# Replacements in an antibody Fv directed at CheY

The target is the bacterial chemotaxis protein CheY: MPATQVLVVDDVRSERLLLRHALVDVEPAVEIVEADGHEGALAAYRRRPADVVFLDVVLRAATGLRTLEELLAFDPRAFVVMVSHHSTREHVLQALRLGARDFVVKPFSLQKLADILARAAHERRALTPLSP

The starting Fv, with heavy (HC) and light (LC) chains each numbered sequentially, is: VH: EVQLVQSGAEVKKPGESLKISCQAFGYVSDFPEVEWIRQMPGQGLEWIGLIFPGTGFPNYNENFKGQATLSADKSSSTAYLQWSSLKASDTAMYFCARLGLPPDDGELQTYWGQGTMVTVSS VL: DVVMTQTPLSLPVTPGEPASISCTSGQSLLDDDGGSDVHWYLQKPGQSPKLLIYKASNRASGVPDRFSGSGSGTDFTLKISRVEAEDVGVYFCSQGFAFPVTFGQGTKLEIK

Backbone model:
């Protein structure tokens, strides 16, 4: 099976490294691209659409919700998972109503990440039919 | 004005599957989410999860992942709860609801379906 | 998960007398504006739960003013100033602050 392509967006390098480590623990074959903000995330996604985007709610120059909206404007099928230190019901519902596929709270649950990667891989294959 | 109408009571055997419907009436525009709650006989309330009919994307209480499956049909304003491989301990009243978010200066709008009694016995 | 603990679980009351139900959360439920997303429901026999109080202290439409709610953070109280026969049922607190939504165990109010 082709390696899952992941885009990790967080303006804090140590937070990106923590998520990278957790993702590799769950799926050692995962391919990860990082971005440190809104503009970098959009550029990276446009260059190579990821199978799943992990997007921090708080970015230095903008909210992650703005980045979510613009990713979905570019690709309505983008599989975006919001990441936050806090997961109030209000924040989660706001993200999901905008079209996020899921929401992950730090520190990461390995089982939650595994479930997300599996679902993203299945959804991506359904949208891109396999050919011999 | 808003009304959630659920499918009727069911009697099941262990190992069978379940599919409950919840149809929304009285909405003029989008129905943003449907939540599912169960209540075992003489006991409290357990939140199962929610689904957004517009996207079809569900979110589950971790305790019910692998057992519950939420889906929706946007065209008929209907949400579904499916339960695989029922056990006797799954005997409960199952509710669909919209629990809502607290508004800044208005009344919290909550709606509950009438409930679907599911009895699982050998 | 946020644990909501109700006391008492059984509440026999003489008609016309006051009643009080406590709900305590295992963690603070204060939101950004100092409010708390704690809600109270009454489930009458054979019915679905019905909202009584939302955001700790706001009465839902059609709820008599003998019902009041108070508290913030971790400790919440529902009070009935004078219990009537129609108030019989199970009272639940819930928190809407965090997923999953969780409920107290319920308080069964009965007329002595």
């Amino acid at each position: 099976m082709p390696a899952t392509q992941v885009l990790v967006v967080d303006d804090v390098r140590s937070e990106r490294l923590l998520l990278r480590h957790a993702l590799v623990d769950v799926e050692p074959a995962v391919e990860i691209v990082e971005a440190d903000g809104h503009e970098g995330a959009l550029a990276a996604y446009r260059r190579r659409p990821a199978d799943v985007v992990f997007l921090d709610v708080v970015l230095r120059a903008a909210t992650g919700l703005r980045t979510l909206e613009e990713l979905l404007a570019f690709d309505p099928r983008a599989f975006v998972v919001m990441v936050s230190h806090h997961s109030t019901r209000e924040h989660v519902l706001q993200a999901l109503r905008l079209g996020a596929r899921d929401f992950v709270v730090k520190p990461f649950s390995l089982q939650k990440l595994a479930d997300i990667l599996a679902r993203a891989a299945h959804e991506r294959r359904a949208l891109t039919p396999l050919s011999p | 004005e808003v009304q959630l109408v659920q499918s009727g009571a069911e009697v099941k055997k262990p190992g069978e599957s379940l599919k409950i419907s919840c149809q929304a009436f009285g909405y003029v525009s989008d129905f943003p989410e449907v939540e599912w709650i169960r209540q075992m006989p003489g006991q409290g309330l357990e939140w199962i999860g929610l689904i957004f009919p517009g996207t079809g994307f569900p979110n589950y209480n971790e305790n019910f992942k692998g057992q519950a499956t939420l889906s929706a049909d946007k065209s008929s304003s209907t949400a579904y709860l499916q339960w695989s491989s029922l056990k006797a301990s799954d005997t409960a009243m199952y509710f669909c609801a919209r629990l809502g978010l607290p508004p800044d200066d208005g009344e919290l709008q909550t709606y509950w379906g009438q409930g679907t009694m599911v009895t699982v016995s050998s | 998960d946020v644990v909501m603990t109700q006391t008492p679980l059984s509440l026999p009351v003489t008609p016309g007398e006051p009643a009080s139900i406590s709900c305590t959360s295992g963690q603070s439920l204060l939101d950004d504006d100092g409010g708390s997303d704690v809600h109270w429901y009454l489930q009458k026999p054979g019915q679905s739960p019905k909202l009584l109080i939302y955001k700790a202290s706001n009465r839902a439409s059609g709820v008599p003013d003998r019902f009041s709610g108070s508290g913030s953070g971790t400790d919440f109280t529902l009070k009935i100033s004078r219990v009537e026969a129609e108030d019989v049922g199970v009272y639940f607190c819930s928190q809407g602050f965090a997923f999953p939504v969780t409920f107290g165990q319920g308080t069964k109010l009965e007329i002595k």

All structures and changes in binding are computed, not measured.

## 1. HC F57L/L99V/G100Y and LC G96L

This mutant is predicted to bind about as well as the starting design. In CDR-H2, HC Leu57 keeps only CheY Arg101 of the phenylalanine's partners, losing Leu96 and Asp102. A backbone hydrogen bond to CheY Arg89 passes from HC Gly100 to HC Val99, and HC Tyr100 meets CheY Arg97. LC Leu96 packs against CheY Arg89 as LC Val101 withdraws. Gains and losses may cancel, and the starting design is kept.

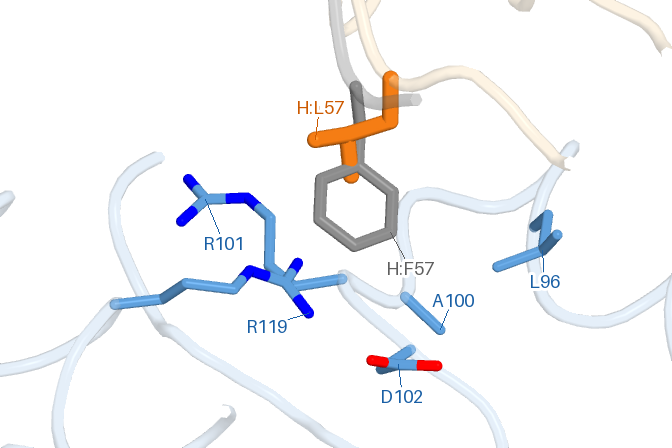
HC F57L near CheY Leu96, Arg101 and Asp102, with the old side chain gray, the new one orange and target residues blue. Throughout, dashed lines are the polar contacts of just the one model drawn; the description keeps to bonds found in a majority of the models.

## 2. HC P32L/E33Y/F57Y and LC G96A

This mutant should bind less avidly than the starting design, which stays. In CDR-H1, HC E33Y trades a salt bridge with CheY Arg97 for packing on Leu93, plausibly a poor exchange on an arginine-rich surface. HC Tyr57 hydrogen-bonds to CheY Arg101 but leaves Leu96 and Asp102. HC Leu32 and LC Ala96 make little or no contact.

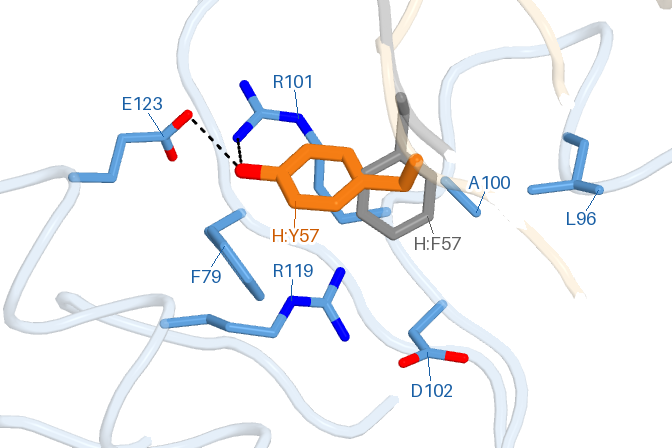
HC F57Y near CheY Leu96, Arg101 and Asp102.

## 3. HC L99V and LC V101A

With these replacements, modelled binding is looser, so neither is kept. HC position 99 loses its marginal contact with CheY Arg89, while LC Ala101 still packs there. Smaller side chains may support the arginine less well, though the contacts hardly explain the loss.

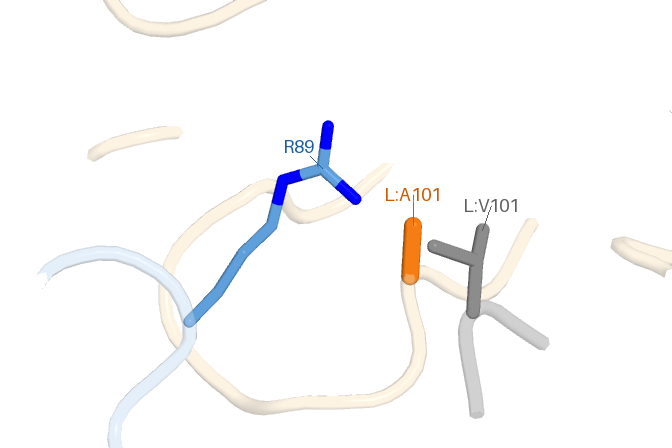
LC V101A beside CheY Arg89.

## 4. HC T55N/F57Y/R98E and LC F97L

The predicted effect is favorable, and this mutant becomes the best design so far. In CDR-H3, HC R98E turns a like-charge encounter with CheY Arg97 into a salt bridge. HC Asn55 hydrogen-bonds to the CheY Ala100 backbone, where threonine had no steady contact, and HC Tyr57 rests on CheY Leu96 and Asp102. LC Leu97 gives up packing on CheY Thr88 but retains the backbone bond to Arg89. Charge reversal is an attractive explanation, but no replacement is isolated.

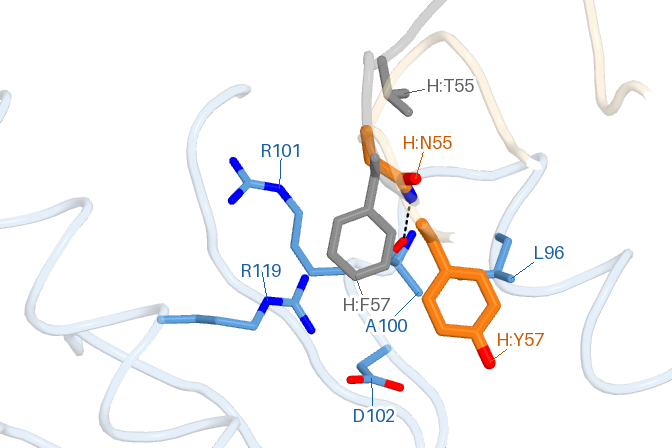
HC T55N/F57Y near CheY Leu96, Ala100, Arg101 and Asp102.

## 5. HC F52Y

This replacement seems neutral for predicted binding and is not adopted. HC Phe52, in CDR-H2, lies across the helical CheY residues Leu93, Leu96 and Arg97. Tyrosine loses Leu93 but hydrogen-bonds to the Leu96 backbone, perhaps an even trade. LC Asp31 also comes near the like-charged CheY Glu90.

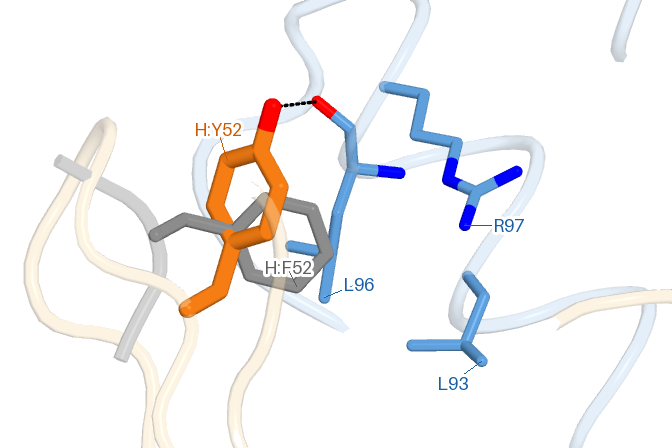
HC F52Y beside CheY Leu93, Leu96 and Arg97.

## 6. HC F31N/F52Y

This mutant should bind far less avidly than the best design so far and is dropped. It cannot be placed reliably on the target. HC Phe31 had no steady contact and HC F52Y alone was tolerated, so the contacts do not explain the result.

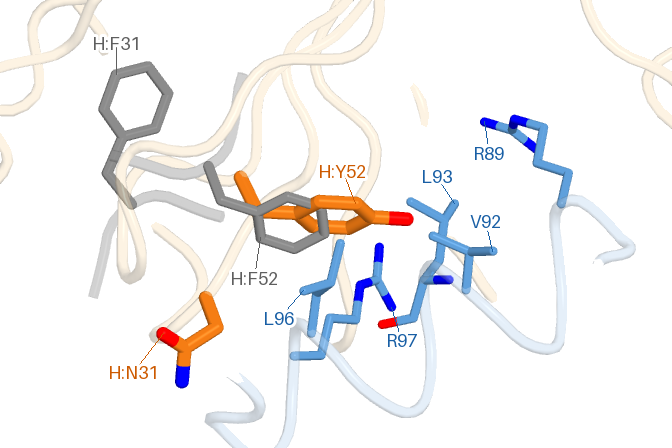
HC F31N/F52Y laid onto the earlier pose, near CheY Leu93, Leu96 and Arg97.

## 7. HC L50I/L99F/L101K and LC V101I

Here the model gives looser binding, and mutant 4 remains the best design so far. HC Leu101, in CDR-H3, packed on CheY Glu90 and Leu93; lysine loses both and brings positive charge near Arg97, a likely cost. HC Ile50 and Phe99 only graze the target, while LC Ile101 packs on CheY Arg89. The pose shifts, with HC Asn55 now bonding to the CheY Leu96 backbone and HC Tyr57 to CheY Arg101.

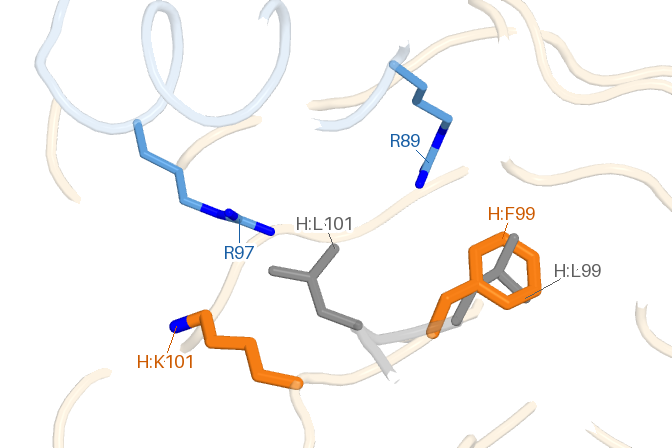
HC L99F/L101K near CheY Arg89 and Arg97, with the old binder laid onto the new pose.

## 8. HC F31N and LC D31N

The computed effect is about neutral, and the pair is not retained. HC Asn31 just reaches CheY Arg97, and LC position 31 has no steady contact before or after. HC F31N thus appears tolerable in this setting, unlike in mutant 6.

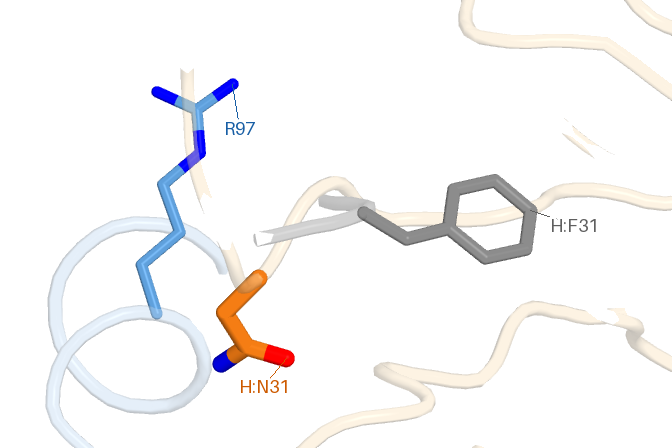
HC F31N near CheY Arg97, with the old binder laid onto the new pose.

## 9. LC G96Y

This CDR-L3 replacement seems to help predicted binding, giving a new best design so far. Like the glycine, LC Tyr96 only brushes CheY Arg89, but the pose shifts. HC Asn55 moves its hydrogen bond from the CheY Ala100 backbone to that of Leu96. HC Tyr57 leaves CheY Asp102 to pack against and hydrogen-bond with Arg101. The benefit may be indirect, although similar contacts did not suffice in mutant 7.

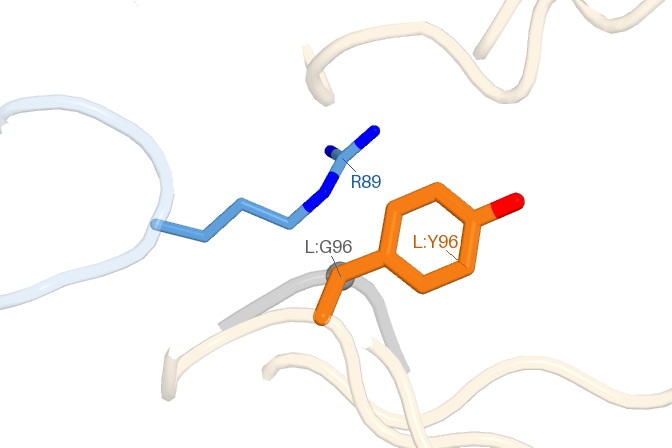
LC G96Y beside CheY Arg89.

## 10. LC Y96F

This mutant should bind less avidly than the best design so far, so tyrosine stays. LC Phe96 packs more closely on CheY Arg89, yet the pose shifts back: HC Asn55 returns to CheY Ala100 and HC Tyr57 loses CheY Arg101. The hydroxyl may therefore help set the pose, despite having no evident target partner.

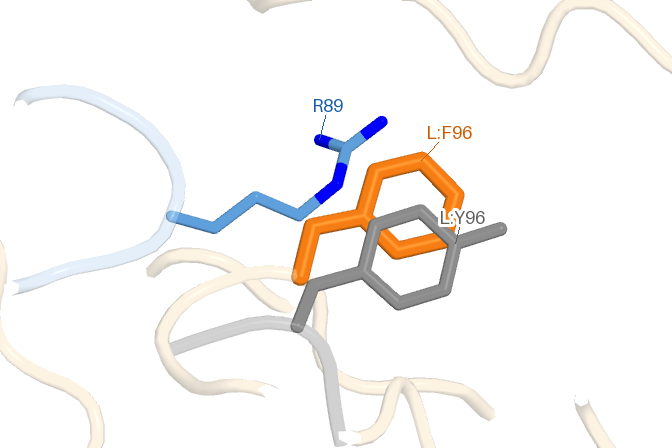
LC Y96F beside CheY Arg89.

## 11. HC F52E/N55L/Y57N and LC F99I

Predicted binding is much looser with this set, which is discarded. HC Glu52 loses CheY Leu93 and puts a charge against Leu96. HC Leu55 cannot make the asparagine's side-chain hydrogen bond, and HC Asn57 exchanges CheY Arg101 for the Ala100 backbone. The salt bridge from HC Lys65 to CheY Asp115 also disappears. LC Ile99 keeps CheY Arg89 and Val92 and adds backbone bonds to Ser87, apparently too little to offset losing two CDR-H2 rings.

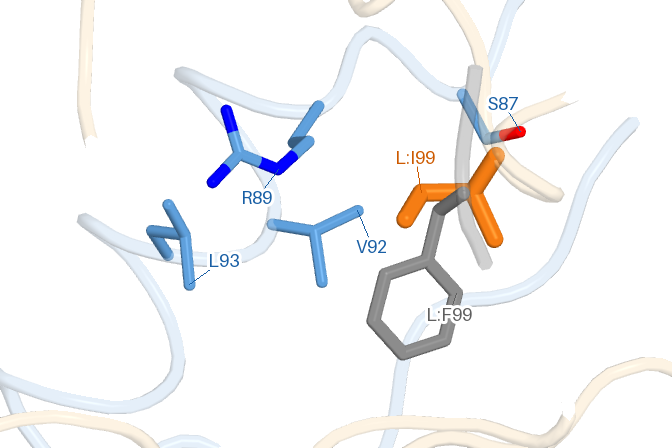
LC F99I near CheY Ser87, Arg89, Val92 and Leu93.

## 12. HC F52Y/N59R/G100M and LC L97V

The computed effect is strongly unfavorable, and nothing is carried forward. No reliable complex emerges, so the new contacts are unknown. Previously, HC Asn59 packed on CheY Leu96 and hydrogen-bonded to Asp102, while HC Gly100 and LC Leu97 held CheY Arg89 through their backbones. Longer side chains at HC 59 and 100 might disturb this fit.

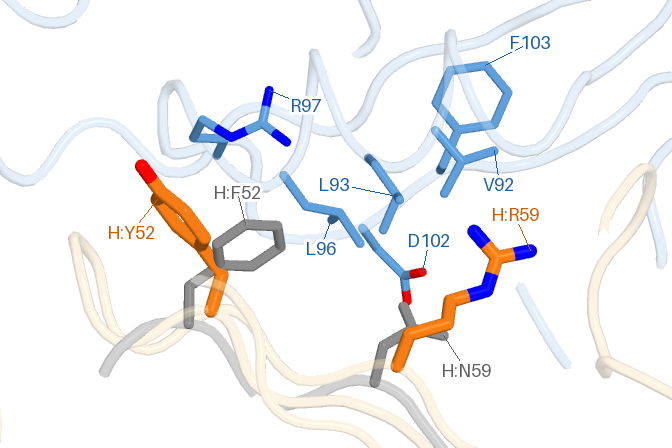
HC F52Y/N59R laid onto the earlier pose, near CheY Leu93, Leu96, Arg97 and Asp102.

## 13. HC L50Q/F52V/N59K/G100P

These replacements seem to hurt predicted binding severely and are set aside. Again the pose is unreliable. HC Val52 removes the ring covering CheY Leu93 and Leu96, HC Gln50 and Lys59 add polarity or charge nearby, and HC Pro100 constrains a backbone that bonded to CheY Arg89. Any of these could contribute.

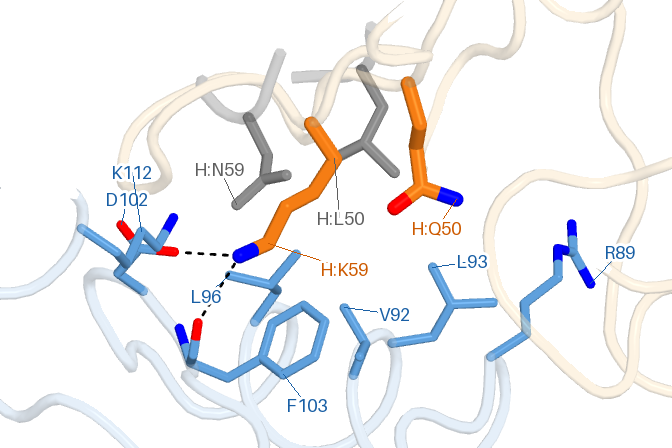
HC L50Q/N59K near CheY Leu93, Leu96 and Asp102.

## 14. HC F52L

This mutant should bind less avidly than the best design so far, so phenylalanine stays. HC Leu52 keeps CheY Leu96 and Arg97 but loses Leu93, and HC Tyr57 no longer hydrogen-bonds to CheY Arg101. Tyrosine at HC 52 also lost that leucine without penalty, which suggests that the broad aromatic ring matters more than this one contact.

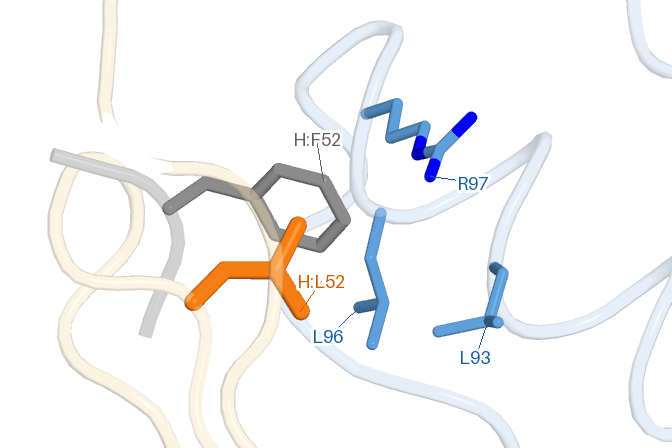
HC F52L beside CheY Leu93, Leu96 and Arg97.

## 15. HC Y57F

With this replacement, modelled binding is looser, and it is not kept. HC Tyr57 packed on the CheY loop at Gly99 and Arg101 and hydrogen-bonded to the arginine. Phenylalanine rests on CheY Asp102 instead, and HC Asn59 loses CheY Leu96 and Asp102. The hydroxyl probably helps anchor CDR-H2 in this pose.

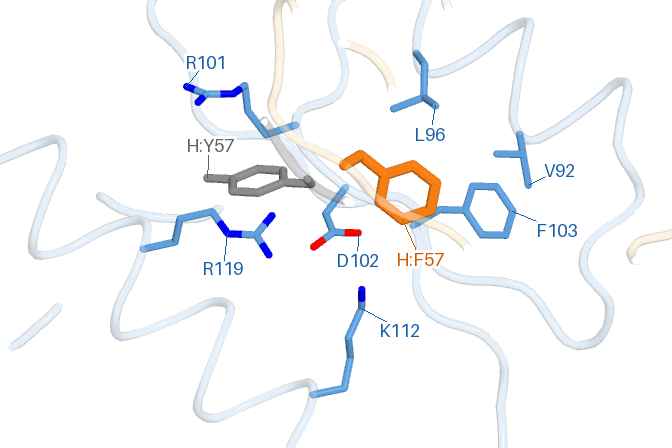
HC Y57F near CheY Leu96, Arg101 and Asp102, with the old binder laid onto the new pose.

## 16. HC F31N/G54R

The predicted effect is favorable, and both replacements are kept. Where phenylalanine had no steady contact, HC Asn31 forms hydrogen bonds with CheY Arg97 that involve both backbones. HC Glu33 gains a salt bridge to CheY Arg89, though HC Asn59 loses its bond to CheY Asp102 and HC Leu101 its contact with CheY Arg89. HC Arg54, like the glycine, has no steady partner. Since HC F31N brought no gain in mutants 6 and 8, it cannot take sole credit.

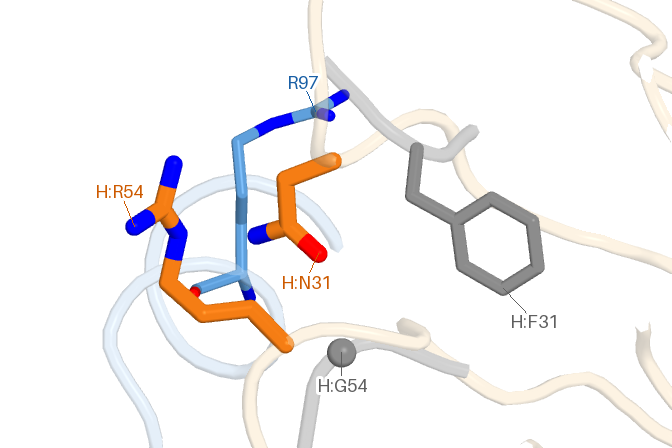
HC F31N/G54R near CheY Arg97.

## The final design and what CheY favors

Mutant 16 is the best overall, with a confidently modelled interface and predicted binding far better than at the start. It carries HC F31N/G54R/T55N/F57Y/R98E and LC G96Y/F97L.

Its sequence is: VH: EVQLVQSGAEVKKPGESLKISCQAFGYVSDNPEVEWIRQMPGQGLEWIGLIFPRNGYPNYNENFKGQATLSADKSSSTAYLQWSSLKASDTAMYFCAELGLPPDDGELQTYWGQGTMVTVSS VL: DVVMTQTPLSLPVTPGEPASISCTSGQSLLDDDGGSDVHWYLQKPGQSPKLLIYKASNRASGVPDRFSGSGSGTDFTLKISRVEAEDVGVYFCSQYLAFPVTFGQGTKLEIK

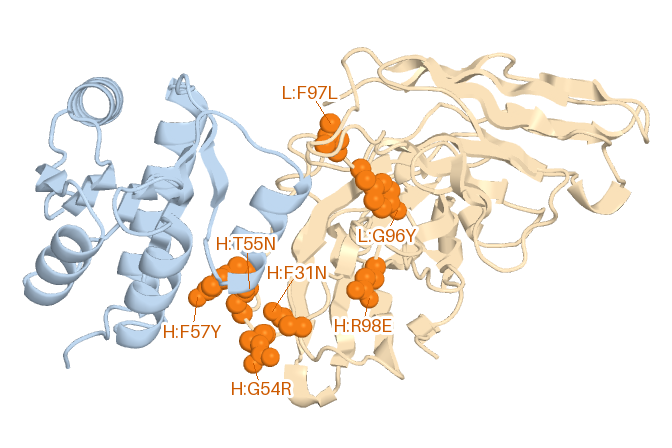
The final complex, with CheY pale blue, the binder pale orange and side chains that differ from the start as orange spheres.

The predictions favor acidic and hydrogen-bonding groups around CheY Arg89 and Arg97. HC Glu33 pairs with both, HC Glu35 with the former, and HC Asn31 bonds to the latter. The backbones of HC Gly100 and LC Leu97 also hold CheY Arg89. Glutamate at HC 98 avoids the original like-charge encounter, although its salt bridge is not evident in the final model.

Between the arginines, CheY Val92, Leu93 and Leu96 favor nonpolar cover from LC Phe99, HC Leu101 and an aromatic ring at HC 52. The adjoining loop suits HC Asn55 and Tyr57. Tyrosine is predicted to outperform phenylalanine at both HC 57 and LC 96, the latter seemingly through the pose.

The predictions disfavor removing the HC 52 ring or either tyrosine hydroxyl. With less certainty, because these changes came in groups, they also disfavor losing HC Glu33, placing positive charge near CheY Arg97, and putting long basic side chains at HC 59.